Side-chain swaps in a nanobody against a DPANN nuclease domain protein

The target was a Phage-Barnase-EndoU-ColicinE5/D-RelE like nuclease 3 domain-containing protein from the DPANN group.

Target sequence: MGIIFEVIDKINRKIHLSMERWSHIRQHHPNVEYSEEVRETLLHPDKIIMDEREGVENCFKYFKHKNQKSRFLKVVVRFLNTNGFVLSAHFVRDIR

Starting nanobody, numbered sequentially rather than by an antibody scheme: EVQLVESGGGLVQAGGSLRLSCVASGITIRNAWMAWYRQPPGNERDWVATIYKSIINYADSVKGRFTVSRDNAKNTLYLQMNSLEPEDTATYYCWDYGRNIWGQGTLVTVSS

Modelled complex:
């Protein structure tokens, strides 16, 4: 299955966004217009919150120029050791 | 309150060894993604190593020479540096990645 991107985060963990997951994001959250918004959030998060699900992290980044009220992109990542993949992404108003 | 405090830096000749410590207070590092970074003079911070539980990864430039370990009872992260080279000269930082907390750094100078 195809890969939109693969990045290395600041503690040297590999994270990929698959074409399948990107299609899911686009279908359910069309205001996530560019996969680069997801990529930038993984590389330069404003905040990371560990999810209650084991191995899941929520990465947040503010996008000040979005023409909408919900401007924090929440990117949900599932890790197995140092390898992760994007589960979902959508905009929220606050970091929770 | 919440702090990471590095120590153990100093002046050492090439080929020598140093052991850095990073003592955490106000937080428990047992289940944290922890990292060592270094900043050579006039340069950006470079990733050195990551530790999470039993998972440890190293930058290629230090693999085989540096060893990371953690003492959970002392809430302390260590960096054992062997076979030091002048290129290892830098301020070394520990980092709690999930909480985004940095230590103040400890200077390591390796002379030829």
């Amino acid at each position: 299955m195809g890969i939109i991107f693969e990045v290395i985060d600041k503690i040297n963990r590999k994270i990929h966004l698959s074409m399948e997951r990107w299609s899911h994001i686009r279908q359910h959250h069309p205001n996530v217009e560019y996969s680069e918004e997801v990529r930038e959030t993984l590389l330069h998060p404003d905040k990371i919150i560990m999810d209650e699900r084991e191995g899941v992290e929520n990465c947040f980044k503010y996008f000040k120029h979005k023409n909408q009220k919900s401007r924090f992109l929440k990117v949900v990542v599932r890790f197995l050791n140092t390898n992760g993949f994007v589960l979902s992404a959508h905009f929220v108003r606050d970091i929770r | 309150e919440v702090q990471l405090v590095e120590s153990g830096g100093g002046l050492v000749q090439a080929g020598g060894s140093l052991r850095l410590s990073c003592v955490a207070s106000g937080i428990t590092i047992r289940n944290a993604w922890m990292a060592w970074y270094r900043q050579p003079p006039g340069n950006e911070r470079d990733w050195v190593a990551t530790i999470y539980k039993s998972i440890i990864n190293y930058a290629d430039s230090v693999k085989g020479r540096f060893t990371v370990s953690r003492d959970n009872a002392k809430n302390t992260l260590y960096l054992q540096m062997n076979s030091l080279e002048p290129e290892d000269t830098a301020t070394y930082y520990c980092w709690d990645y999930g909480r985004n907390i940095w230590g103040q750094g400890t200077l390591v100078t390796v002379s030829s």

However plausible they seem, the structures and binding effects described here were all computed, not measured.

The first variant changed Trp95 to Phe in the binder's CDR3, and per the model it probably lowered affinity sharply. Trp95 had rested against Lys10 and Ile11 in a target loop, whereas the variant could not be placed reliably on the target. The smaller ring may have covered too little of that loop. The starting design remained the reference, meaning the best design so far and the one on which the next swap was made.

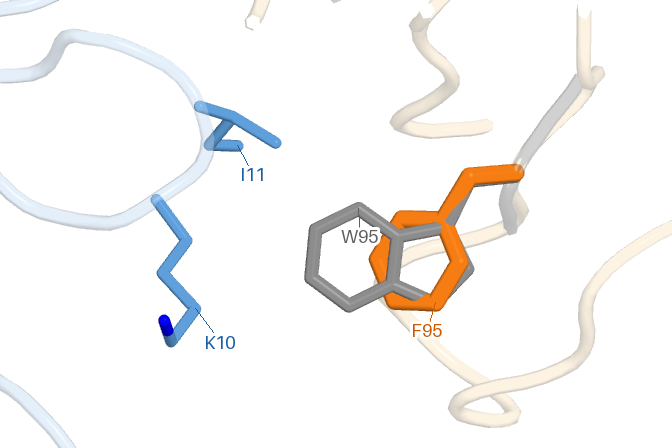
Trp95 to Phe overlaid on the earlier pose, with the old side chain in gray, the new one in orange, and target Lys10 and Ile11 in blue. Here and below, any dashes link polar atoms that lie close in one sampled model; a bond that most other predictions lack is treated as absent in the text.

In a word, the prediction for Ala32 to Leu, in CDR1, was better. Neither residue made steady contact with the target, so the contacts did not explain the gain. Leucine might have helped settle the binder loop carrying the neighboring Trp33, but that was only a guess. Leu32 was carried into the new reference.

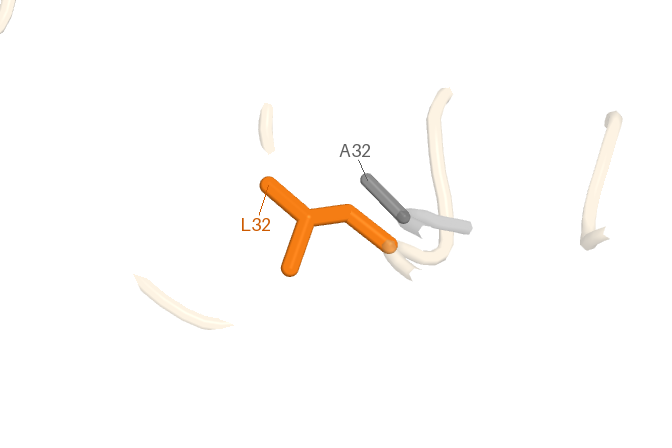
Ala32 to Leu, with no target residue near enough to be drawn.

In the Ile55 to Val variant, in CDR2, the predicted interaction was greatly weakened. Ile55 had leaned on Asn81 in another target loop, and with valine the model found no trustworthy arrangement. Both residues are branched and nonpolar, but valine is a carbon shorter, which suggested that reach mattered here. Ile55 stayed.

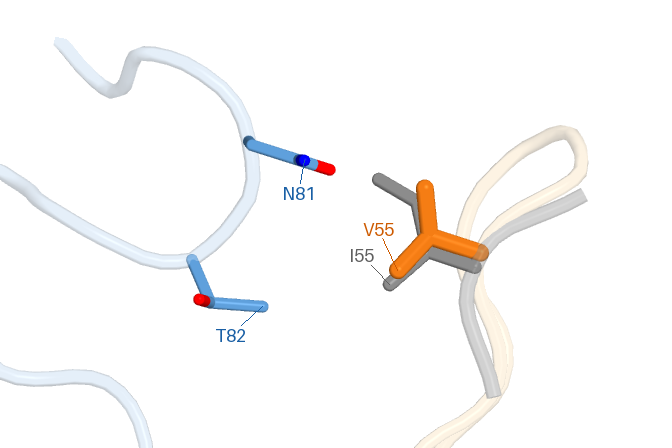
Ile55 to Val, beside target Asn81 and Thr82.

With Tyr52 to Lys in CDR2, the binder was expected to outbind the reference. Tyrosine had only grazed target Glu54, and lysine held no lasting contact. A positive charge may have suited the neighborhood of target Glu54 and Glu57, although no salt bridge appeared to support that idea. Lys52 joined Leu32 in the reference.

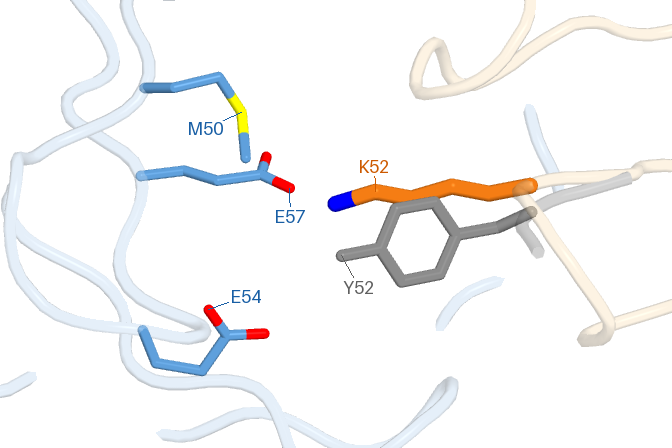
Tyr52 to Lys, with target Met50, Glu54 and Glu57.

According to the model, Trp33 to Phe in CDR1 probably cost a great deal of affinity. In the reference, Trp33 lay against target Ile11, Arg13 and Thr82 and formed a hydrogen bond to target Glu57. Phenylalanine has a smaller face and lacks the ring NH that donates such a bond. Either loss could have explained why no convincing complex emerged, and Trp33 was kept.

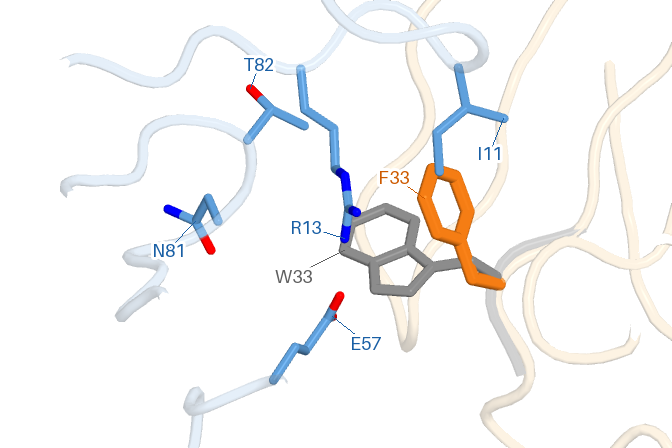
Trp33 to Phe overlaid on the earlier pose, with target Ile11, Arg13, Glu57 and Thr82.

The computed verdict on Tyr97 to Ile, in CDR3, was much worse. Tyrosine had touched both Ile11 in the target loop and Ile48 on a target strand, while the variant had no dependable placement. Isoleucine matches those partners in greasiness, so the position seemed to need something more, perhaps the span of a flat ring. The swap was dropped.

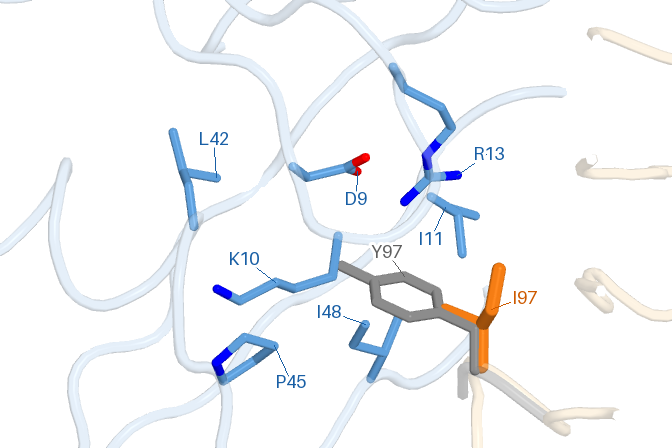
Tyr97 to Ile overlaid on the earlier pose, among target residues including Ile11, Arg13 and Ile48.

In the Gly98 to Asp variant, also in CDR3, the modelled interaction was far weaker. Glycine had just brushed target Ile48, and with aspartate the binder's position became uncertain. A carboxylate pays heavily for shedding water beside a nonpolar side chain, which offered a likely explanation. The reference did not change.

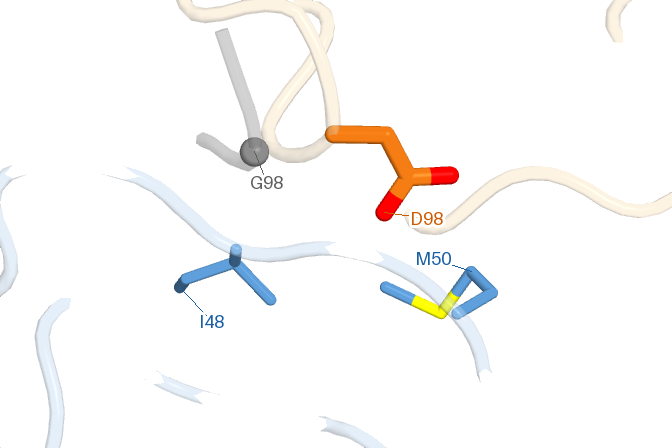
Gly98 to Asp, near target Ile48 and Met50.

Carrying Thr50 to Phe in CDR2, the binder was predicted to fall far short of the reference. Thr50 had nestled against target Ile11 while hydrogen bonding to its backbone. Phenylalanine removed the hydroxyl and added a bulky ring that probably crowded this close approach. No credible bound arrangement was found, and threonine was retained.

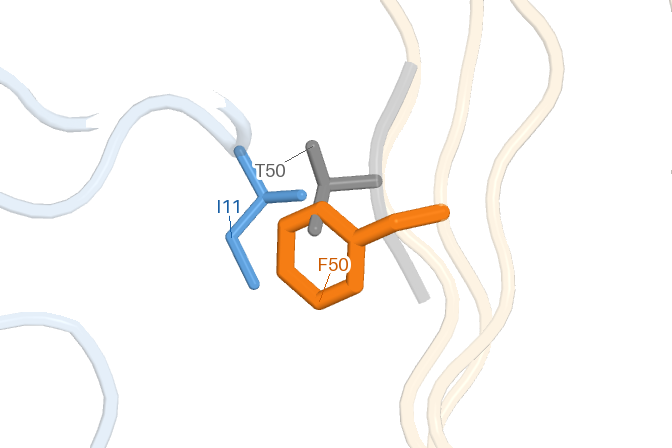
Thr50 to Phe, next to target Ile11.

Per the model, Ile55 to Arg in CDR2 probably reduced affinity severely. Where isoleucine had sat against target Asn81, arginine gave no reliable structure from which to read contacts. Since both the shorter valine and this long, flexible, charged residue had fared badly, the site appeared to need a fairly exact size and shape. Arginine was set aside.

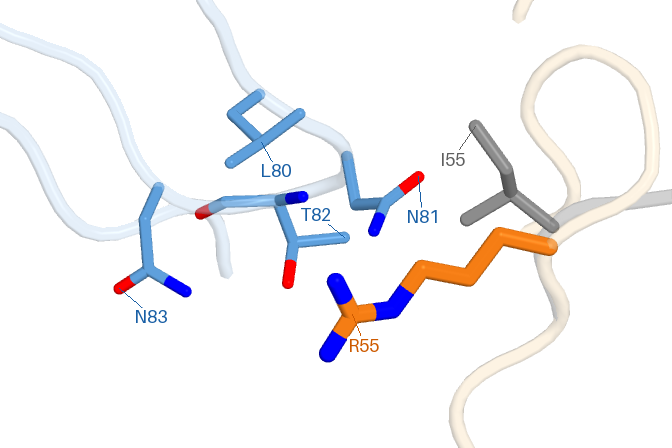
Ile55 to Arg overlaid on the earlier pose, with target Leu80, Asn81, Thr82 and Asn83.

Summed up briefly, the prediction for Thr50 to Asp in CDR2 was far worse. The model could no longer seat the binder with any certainty. Aspartate is much nearer to threonine in size than phenylalanine is, but it normally cannot donate a hydrogen bond and has no methyl group to offer target Ile11. Burying its charge against that residue's backbone may have added a penalty. Thr50 stayed.

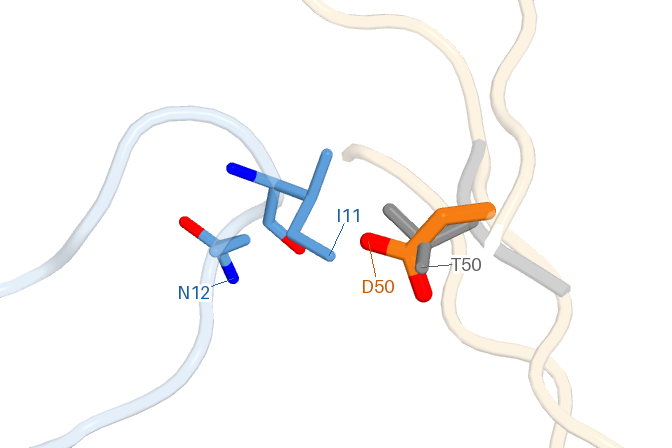
Thr50 to Asp overlaid on the earlier pose, with target Ile11 and Asn12.

In the Gly98 to Val variant, the predicted interaction was strengthened. Glycine's faint touch on target Ile48 became real packing between CDR3 and both Ile48 and Met50 of the target. These nonpolar strand residues plausibly welcomed a compact hydrocarbon side chain, and the contrast with aspartate suggested that the earlier trouble had come from charge more than lack of room. Val98 entered the reference alongside Leu32 and Lys52.

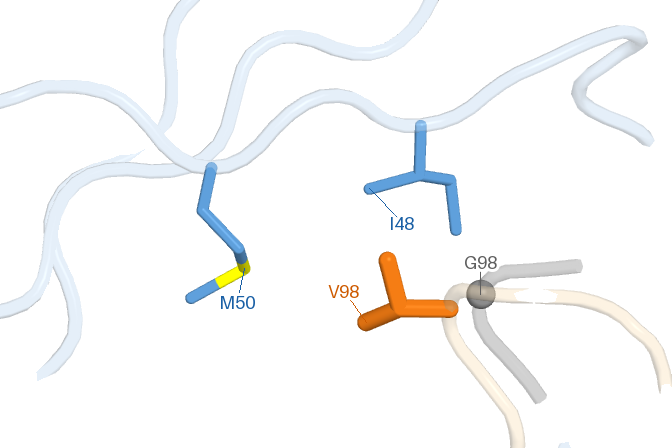
Gly98 to Val, with target Ile48 and Met50.

With Asn57 to Ile in CDR2, the binder was expected to bind more tightly than the reference. Asparagine had made a hydrogen bond to target Thr82, whereas isoleucine fitted against both Asn12 and Thr82, on separate target loops. A surface hydrogen bond often earns little because water can replace it, so the broader packing may have been worth more. Ile57 was carried forward.

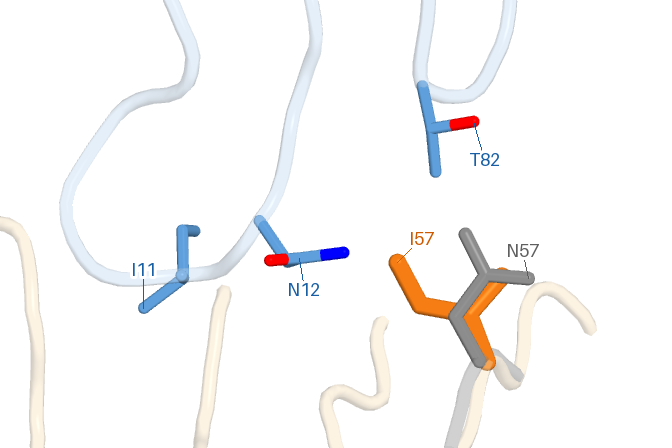
Asn57 to Ile, with target Ile11, Asn12 and Thr82.

The model indicated that Ile55 to Asn in CDR2 probably lowered affinity. Asparagine still lay against target Asn81, and elsewhere binder Ala35 gained contact with target Ile11, so the contacts alone did not explain the decline. Asparagine is roughly as long as isoleucine but polar, and may have filled the spot less well. The loss was milder than with valine or arginine, though those had been tried on earlier references. Ile55 was kept.

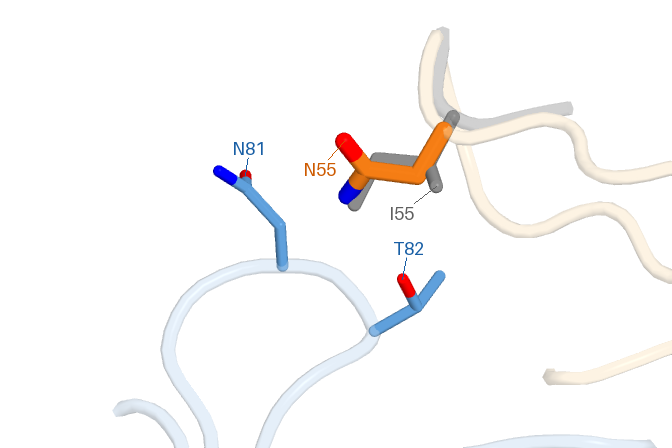
Ile55 to Asn, beside target Asn81 and Thr82.

In a word, the computed result for Ile57 to His in CDR2 was worse. Histidine formed a hydrogen bond to the backbone of target Asn12 but gave up isoleucine's snug contact with target Asn12 and Thr82. As in the comparison with asparagine, packing seemed to count for more at this position than a polar bond. The reference retained Ile57.

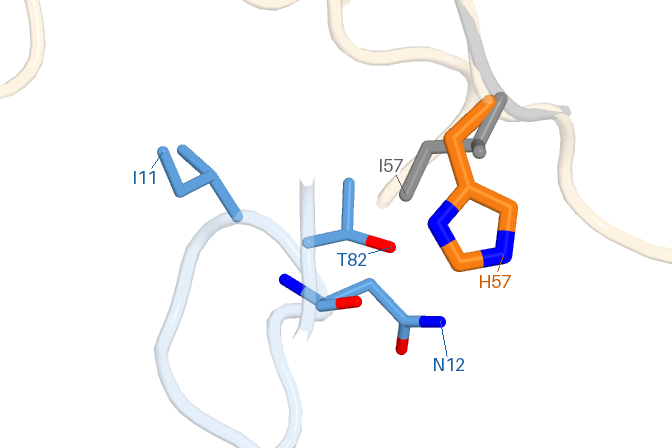
Ile57 to His, with target Ile11, Asn12 and Thr82.

In the Tyr97 to Glu variant, the modelled interaction was weakened drastically. The CDR3 ring that had spanned target Ile11 and Ile48 gave way to a flexible acid, and no well-defined complex resulted. Glutamate probably both lost the ring's coverage and brought charge to a nonpolar patch. Together with the isoleucine result, this argued for tyrosine, which stayed.

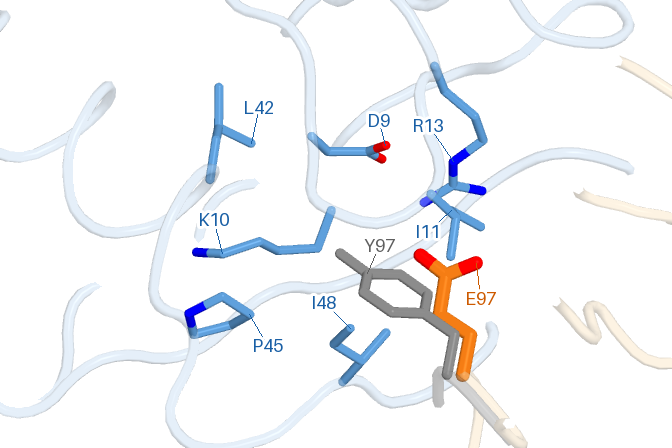
Tyr97 to Glu overlaid on the earlier pose, among target residues including Ile11, Arg13 and Ile48.

With Thr50 to Asn in CDR2, the binder was predicted to trail the reference by a wide margin. Asparagine is neutral and can donate hydrogen bonds, yet it too left the binding mode unresolved. Charge or bulk alone therefore could not account for every loss here. More likely, threonine's short branched shape put a hydroxyl at the backbone of target Ile11 and a methyl against that residue in a way none of the replacements could copy. The swap was discarded.

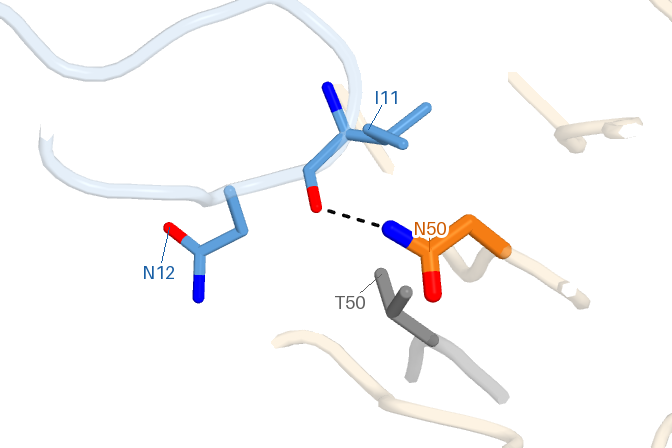
Thr50 to Asn, next to target Ile11 and Asn12.

Per the model, Val98 to Trp in CDR3 probably decreased affinity. Tryptophan kept the contacts with target Ile48 and Met50, and it also reached target Glu57 and hydrogen bonded to it. Those additions did not explain a loss. The large ring may have fitted awkwardly or competed with binder Trp33 for the same glutamate. More contact had not meant a better design, and Val98 remained.

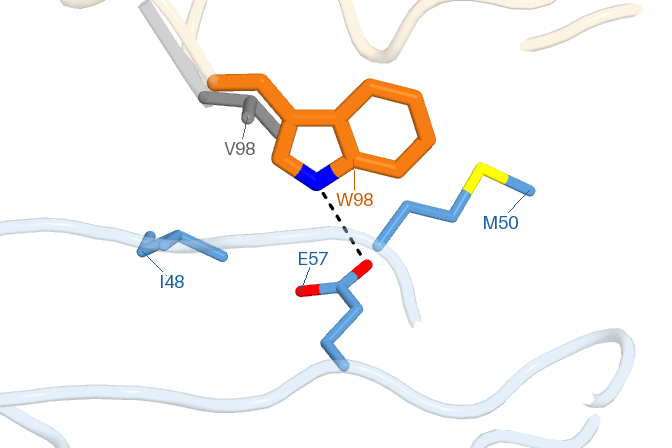
Val98 to Trp, with target Ile48, Met50 and Glu57.

The short verdict on Ile55 to Gly in CDR2 was a much worse prediction. Glycine left no side chain to meet target Asn81, and the model could not settle on a placement for the binder. Added backbone flexibility might also have loosened the loop. The result fitted a need for isoleucine's particular size and shape, and the reference stood.

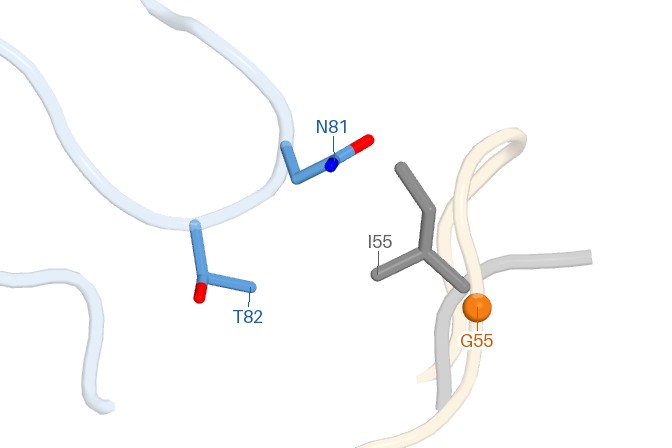
Ile55 to Gly overlaid on the earlier pose, with target Asn81 and Thr82.

The best design overall combined Ala32 to Leu, Tyr52 to Lys, Asn57 to Ile and Gly98 to Val. It was predicted to bind far better than the starting nanobody, and its interface was modelled with confidence.

Final sequence: EVQLVESGGGLVQAGGSLRLSCVASGITIRNLWMAWYRQPPGNERDWVATIKKSIIIYADSVKGRFTVSRDNAKNTLYLQMNSLEPEDTATYYCWDYVRNIWGQGTLVTVSS

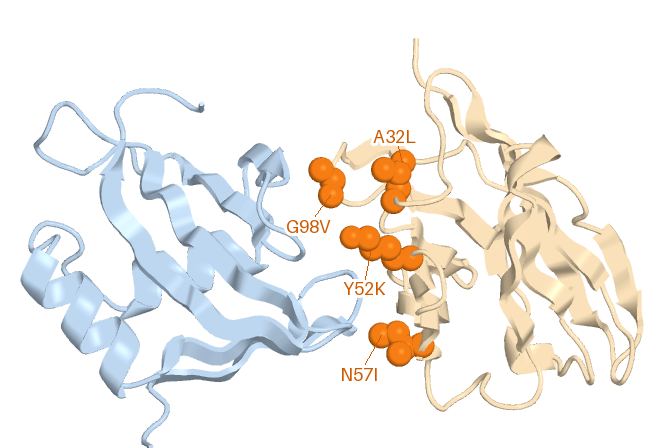
The whole final complex, with the target in pale blue, the binder in pale orange, and the side chains that differ from the start as orange spheres.

The predictions favored a binder that surrounded the target loop from Lys10 to Arg13, above all Ile11. Binder Trp33, Trp95 and Tyr97 supplied large aromatic faces there, with Trp33 also hydrogen bonding to target Glu57, and every smaller replacement tried was very costly. Binder position 50 favored threonine, which combined close packing with a bond to the backbone of target Ile11. In the framework, Tyr37 bonded to the backbone of target Lys10 and Trp47 lay against target Ile11 and Asn12, although neither binder residue was varied.

Around that core, the predictions favored branched nonpolar side chains of fitting size: Ile55 against target Asn81, Ile57 against target Asn12 and Thr82, and Val98 against target Ile48 and Met50. Binder Leu32 and Lys52 were also preferred, for reasons the contacts left open. The changes to avoid were shrinking the central aromatics, replacing Thr50 or Ile55 even with similar residues, placing acids at binder positions 50, 97 or 98, and gaining a hydrogen bond at the price of packing at position 57 or of extra bulk at position 98.